# A nanobody against a carboxymuconolactone decarboxylase-like protein

The target is a bacterial protein containing a carboxymuconolactone decarboxylase-like domain, and the binder is a nanobody (VHH).

Target sequence: MEFTIHTLETAPNASKESLAHAKETFGFIPNLEGIFAEAPALLKGSMTLWDLFETTSFTAIEQQIIYLTANYENSCNYCMAAHSGLAKMIGMSDEDVEALRNGTPMSDKKLQALRHFTQQMVRQRGWVEDNDIEAFMAAGYVKQQVLEVILGIAIKVMHNYTNHVAKTPLDKQFSKNIWSKPDVT

Starting nanobody: QVQLQESGGGSVQAGGSLKLSCAASGRLSDNLTLGWFRQAPGQDREFVATILDSGYATYADSVKGRFTISRDNAKNTGYLQMNSLKPEDTAVYYCAASKRIFARRTSDFAYWGQGTQVTVSS

The predicted pose of the binder on its target:
Amino acid sequence: MEFTIHTLETAPNASKESLAHAKETFGFIPNLEGIFAEAPALLKGSMTLWDLFETTSFTAIEQQIIYLTANYENSCNYCMAAHSGLAKMIGMSDEDVEALRNGTPMSDKKLQALRHFTQQMVRQRGWVEDNDIEAFMAAGYVKQQVLEVILGIAIKVMHNYTNHVAKTPLDKQFSKNIWSKPDVT
Amino acid sequence: QVQLQESGGGSVQAGGSLKLSCAASGRLSDNLTLGWFRQAPGQDREFVATILDSGYATYADSVKGRFTISRDNAKNTGYLQMNSLKPEDTAVYYCAASKRIFARRTSDFAYWGQGTQVTVSS
């Protein structure tokens, strides 16, 4: 099944405002958002949640750790490539980007705890144990951030699942960061 | 609460240069985005440039290659180097700050300076 990658000209009228917002936010319309435009509620929901997640108590680096961890766990090549680029833009070190791409430990213990908690949330579909929450908080996070991780995961469910269904082609803007999940077994 | 104060405005002949400074009075989180906007008489404020905490910079097409945004995080200060100035660059220049990494519209910025006048005569 092939999905249309919409432009502002081809998009349903109900998607045009949200698609223009995406263009302003990212500087172009990524292929993912072009596909989202077929479903105006999905596009608007995704852009709304993206904007809200940016305002959470997490730093920009922590926000990208949550996104990259979800992308890795859900095996989304498209989103991993896109977010590798964004993480570099915001100042994440090359070592940390590569650790997230390869599934190897991060050196900063607090950031590794965030990554691990996010991983458990995705793998267990929210069924984390009290010990997981306690370890996350002991690393320096608070109850508000336990819930804010869920927002980041929800955004990536929308993105990763759409890319799996639509087989979204990678934008030229992301081609330097092409990714496939490594075989660690 | 962050307070922003611009300095370095003034009058200059076309082809000249000016460097604007933006001093912040408080320290915000490390992910503060700084931006410059300008407003010519009778016009809306227009985007000029932004710079992320990491140093990643974005420019309006009208100033690309002529203006350079920079920041010194240790001094809580941002800068706008303006070269090859044209009369159409005449405006009040505003420093702005946002917690958003994708900040480009005036509505994305929560903190604003009072502005500094730049006048470029032909």

The site is largely helical. On the target it combines a hydrophobic surface (Phe26, Trp50, Leu86, Met89, Ile90) with acidic residues (Glu24, Asp51, Glu54). Numbering runs sequentially along each chain and follows no antibody scheme.

Every structure and outcome here is computed, and none is measured. Each mutant is made from the current lead, the best design so far, and compared with it.

## CDR2 and CDR3 at the target's helices

Q: Is predicted binding up, down or flat after S54W?

A: Down. In CDR2, Ser54 hydrogen-bonds to the backbone of the target's Met89 and rests against Ile90. The mutant has no reliable pose. Tryptophan removes the hydroxyl and is probably too bulky for this spot.

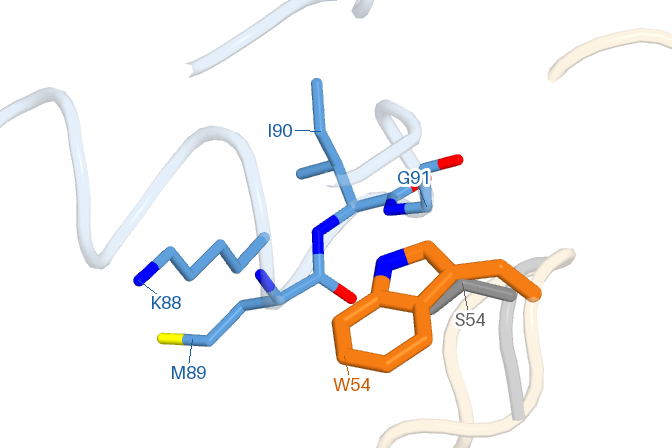
S54W laid onto the earlier design's pose near target Lys88, Met89, Ile90 and Gly91, with the old side chain gray, the new one orange and target residues blue. The close-ups each come from a single predicted structure, whose polar contacts are dashed; the description keeps to bonds found in a majority of the models.

Q: For predicted binding, is F102S an upgrade or a downgrade?

A: A downgrade. Phe102 in CDR3 nestles among the target's Thr25, Phe26, Trp50 and Leu86, and its backbone hydrogen-bonds to Glu54. With serine the placement is uncertain, presumably because a small polar group cannot fill that hydrophobic space.

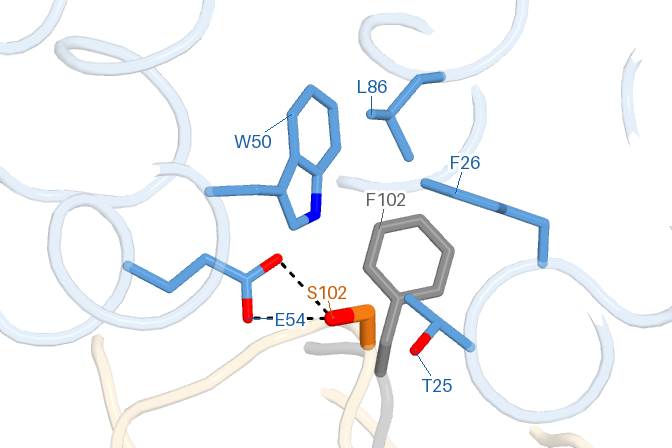
F102S with target Thr25, Phe26, Trp50, Glu54 and Leu86.

Q: Is R100H predicted to benefit engagement of the target?

A: No, it makes little difference, and the lead is unchanged. Arg100 in CDR3 lies against the target's Asp51 and Glu54, forming a salt bridge with Asp51. Histidine's contacts cannot be assigned with confidence, so the tie is unexplained.

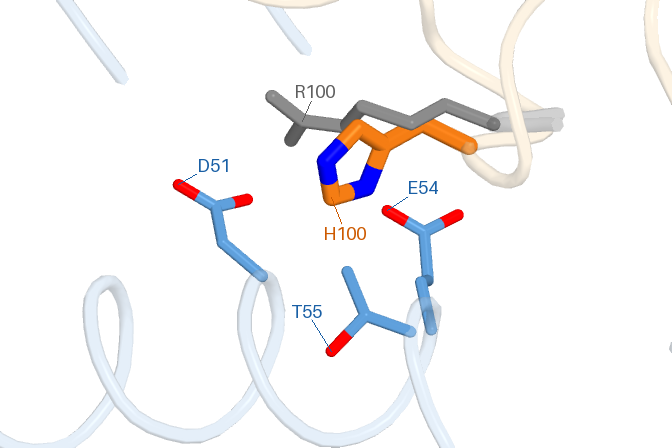
R100H with target Asp51, Glu54 and Thr55.

Q: Does D53N compromise predicted binding?

A: No, it is an improvement and becomes the current lead. Neither residue at this CDR2 position touches the target consistently, and the binder's Arg105 even loses its salt bridge to the target's Glu24. The contacts do not explain the gain, though shedding a negative charge may suit an acidic site.

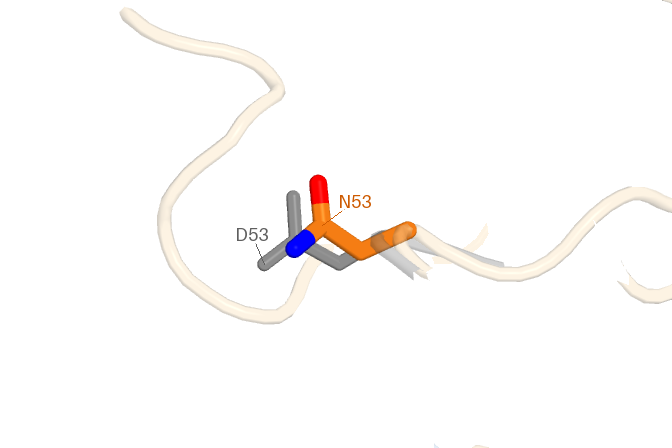
D53N, with no target residue close enough to be drawn.

Q: How does R100G rank against the current lead in predicted binding?

A: Far below it. In this lead, Arg100 still lies against the target's Asp51 and Glu54, though without the salt bridge. Glycine gives no dependable pose. Removing the side chain likely costs those contacts and may loosen CDR3.

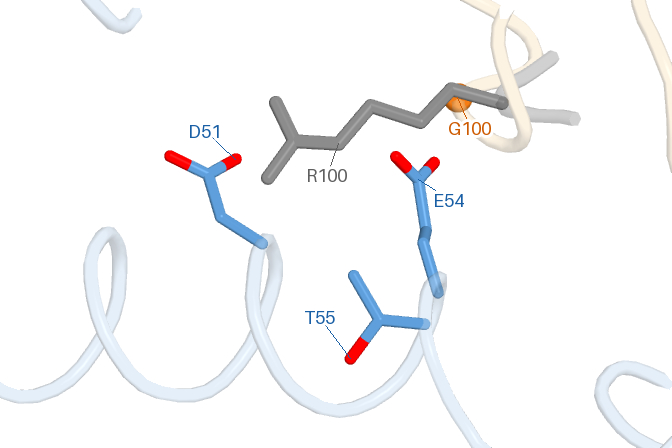
R100G with target Asp51, Glu54 and Thr55.

## Residues facing Met89 and Ile90

Q: Is the target expected to be held more firmly after Y56V?

A: No, less firmly. Tyr56 in CDR2 leans on the target's Met89, whereas the valine mutant cannot be placed reliably. Aromatic rings pair well with methionine, and valine offers no such flat face.

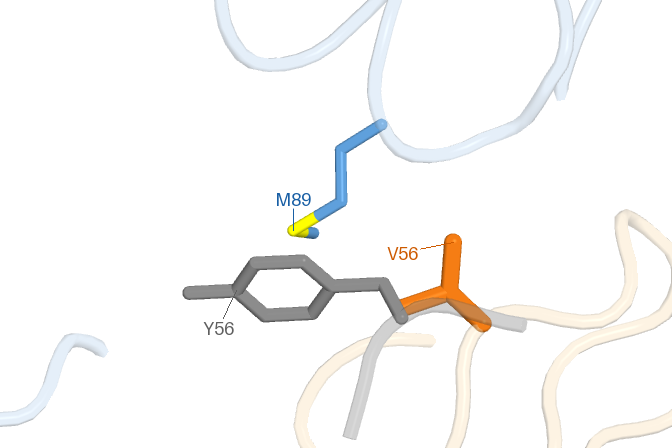
Y56V with target Met89.

Q: Does Y56L send predicted binding up, down or nowhere?

A: Sharply down. The tyrosine ring again leaves the target's Met89, and no trustworthy pose emerges. Leucine is larger than valine and also hydrophobic, so shape appears to matter more than hydrophobicity alone.

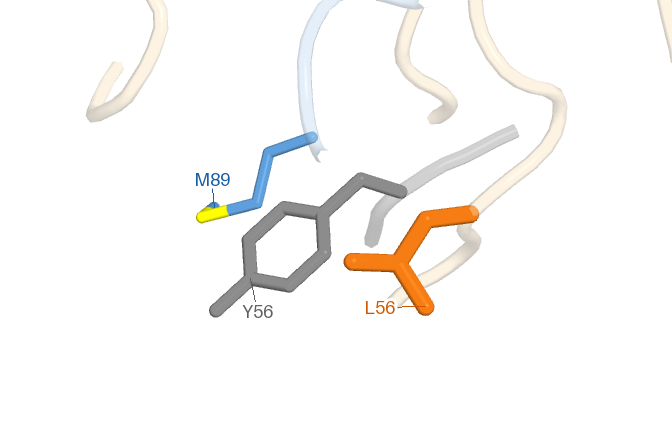
Y56L with target Met89.

Q: Is I101H a predicted upgrade or downgrade?

A: A downgrade. Ile101 in CDR3 touches the target's Ile90 and makes a backbone hydrogen bond to Glu54. Histidine leaves the pose in doubt. Its polar ring is probably a poor partner for an aliphatic neighbor.

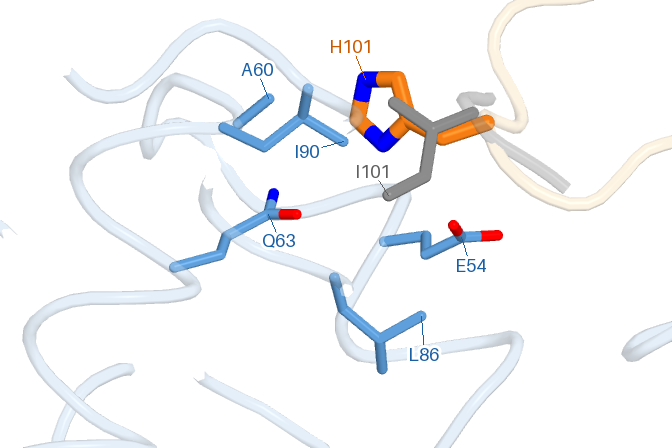
I101H with target Glu54, Ala60, Gln63, Leu86 and Ile90.

## Position 100 and CDR1

Q: With Asn53 in the binder, is R100H predicted to be beneficial?

A: Yes, and it becomes the current lead. His100 keeps arginine's contacts with the target's Asp51 and Glu54 and adds a hydrogen bond to Glu54, which plausibly helps. The binder's Arg105 also gains contact with the target's His21. This substitution only tied earlier, so its value seems to depend on the surrounding sequence.

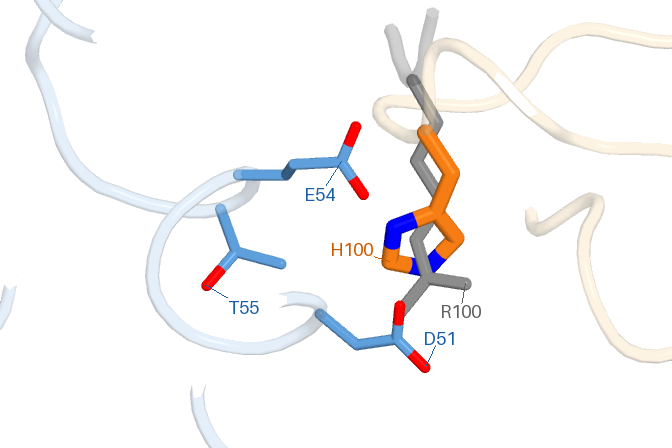
R100H with target Asp51, Glu54 and Thr55.

Q: Does N31Y weaken predicted binding relative to the current lead?

A: No, it brings a large improvement and takes over as the lead. Asn31 in CDR1 touches the target's Thr59 and hydrogen-bonds to the backbone of Ala60, while Tyr31 makes no lasting contact. However, the binder's Leu32 now meets the target's Ala60, and its Ile101 reaches Met89. The benefit may be indirect, with the loops settling into better hydrophobic packing.

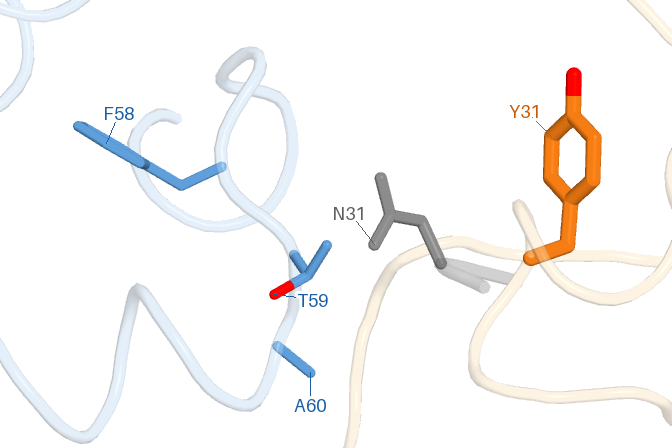
N31Y with target Phe58, Thr59 and Ala60.

Q: Where does H100R stand against the current lead in modelled binding?

A: Below it. Arginine keeps contact with the target's Asp51 and Glu54 but trades the hydrogen bond to Glu54 for a salt bridge to Asp51. The binder's Ile101 also loses touch with the target's Met89. Here, histidine's compact fit seems worth more than the charge pair.

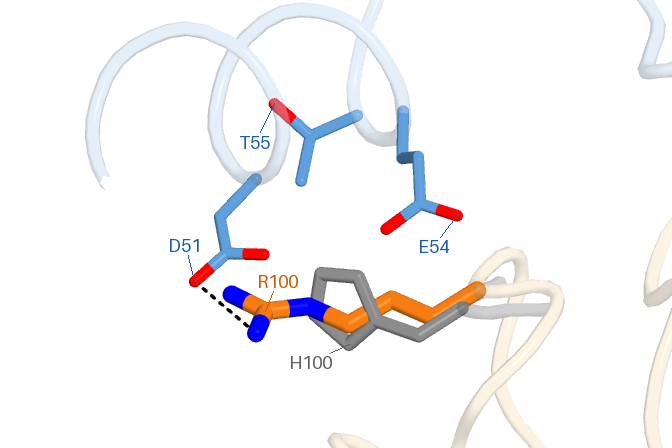
H100R with target Asp51, Glu54 and Thr55.

## Loop flanks and aromatic contacts

Q: Is R104K expected to hold the target more firmly than the current lead?

A: No, about as firmly, so Arg104 stays. This CDR3 arginine only grazes the target's Glu24, and lysine makes no persistent contact. The binder's Arg105 loses contact with the target's His21 at no evident cost. Keeping a positive charge may be enough.

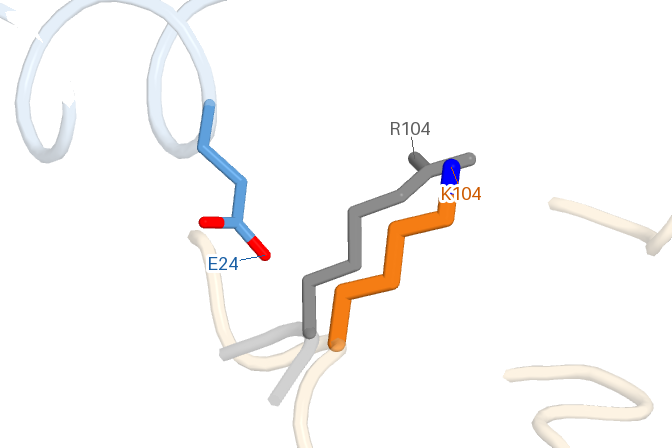
R104K with target Glu24.

Q: After A57T, is computed binding up, down or flat?

A: Flat, and the substitution is not kept. Neither alanine nor threonine at this CDR2 position engages the target steadily, so the extra bulk probably has little to act on.

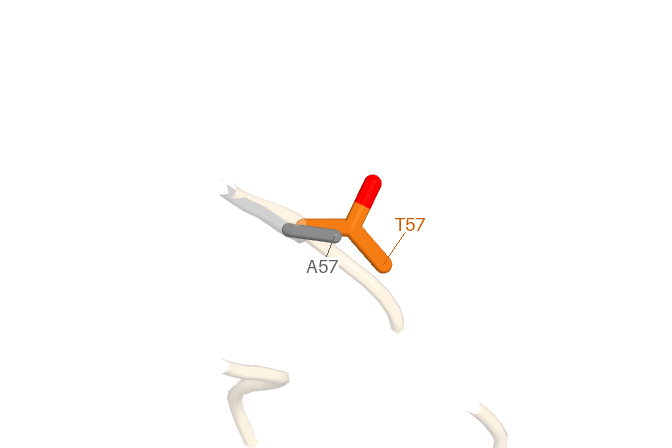
A57T, with no target residue near enough to be drawn.

Q: Does F109Y upgrade or downgrade predicted binding?

A: Neither. It is a sideways move, and Phe109 stays. This CDR3 position has no regular target contact with either ring, so the added hydroxyl apparently finds no partner there.

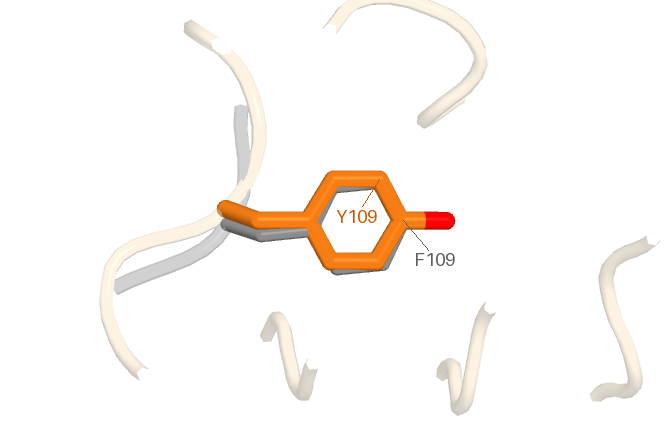
F109Y, with no target residue close enough to be shown.

Q: Can Y56R be expected to benefit binding?

A: No, it is detrimental. Arginine still touches the target's Met89, as tyrosine does, but the binder's Leu52 loses contact with the target's Ile90. Together with valine and leucine, this suggests that the ring supports CDR2 packing in a way these side chains cannot.

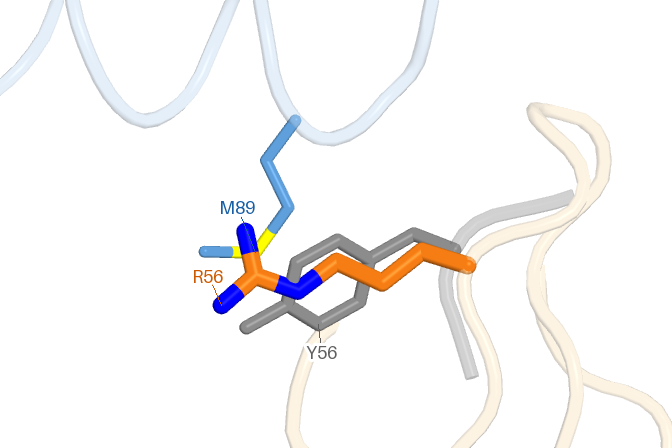
Y56R with target Met89.

Q: Does F102N compromise modelled binding?

A: Yes, severely. In the current lead, Phe102 sits among the target's Thr25, Phe26, Leu86 and Met89. Asparagine yields no convincing pose. Like serine, it is probably too small and polar for this pocket.

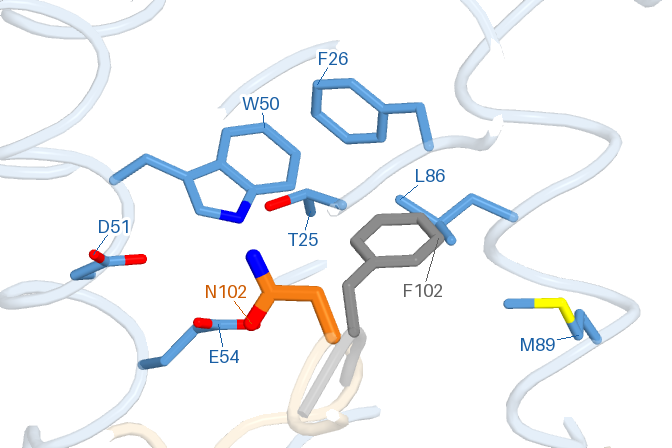
F102N laid onto the earlier design's pose, with target Thr25, Phe26, Trp50, Asp51, Glu54, Leu86 and Met89.

Q: How does R104Q compare with the current lead in predicted binding?

A: It falls far below. Arg104 only brushes the target's Glu24, yet the glutamine mutant has no settled pose. So slight a contact does not explain the drop. Since lysine is tolerated, positive charge near the acidic site may be what counts.

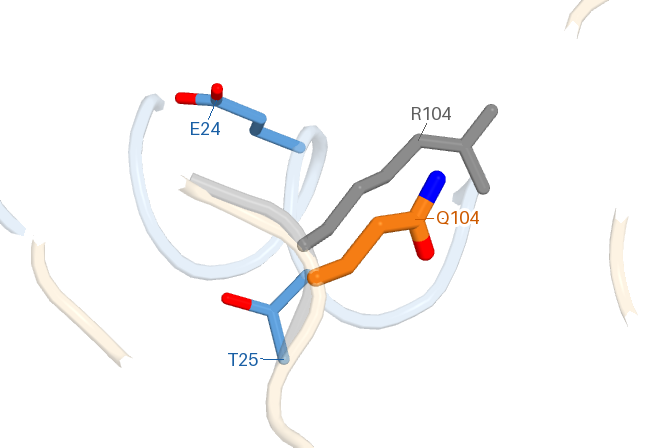
R104Q laid onto the earlier design's pose, with target Glu24 and Thr25.

## The whole interface

The best design carries N31Y+D53N+R100H. Its predicted binding is far better than that of the starting nanobody, and its interface is modelled with confidence.

Final nanobody: QVQLQESGGGSVQAGGSLKLSCAASGRLSDYLTLGWFRQAPGQDREFVATILNSGYATYADSVKGRFTISRDNAKNTGYLQMNSLKPEDTAVYYCAASKHIFARRTSDFAYWGQGTQVTVSS

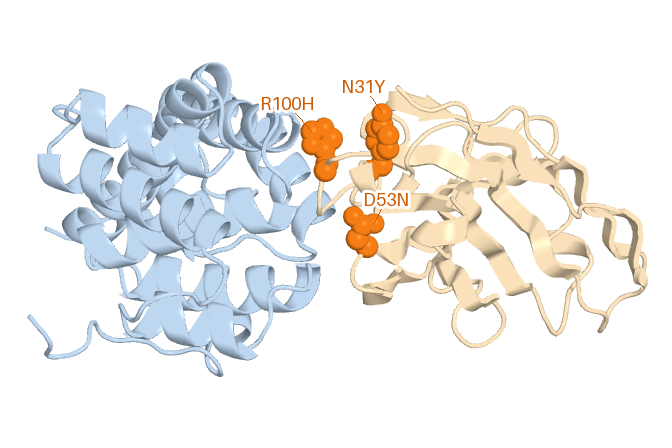
The final complex, with the target pale blue, the binder pale orange and the side chains that differ from the start as orange spheres.

The predictions favor a hydrophobic center in the binder. Phe102 sits against the target's Thr25, Phe26, Leu86 and Met89, and Ile101 against Leu86, Met89 and Ile90. The binder's Leu32 and Leu52 add packing around the target's Ile90, while Tyr56 lays its ring on Met89.

Around that center, they favor a small hydrogen-bonding serine at binder position 54, and histidine at 100 facing the target's Glu54 once Asn53 is present. They also favor a positive side chain at 104, beside Arg105, which reaches the target's His21 and Glu24 in the final model. Tyr31 and Asn53 appear to help without steady contacts of their own.

On these predictions, the binder changes to avoid are polar replacements at 101 and 102, a bulky side chain at 54, loss of the ring at 56, glycine at 100 and loss of the charge at 104.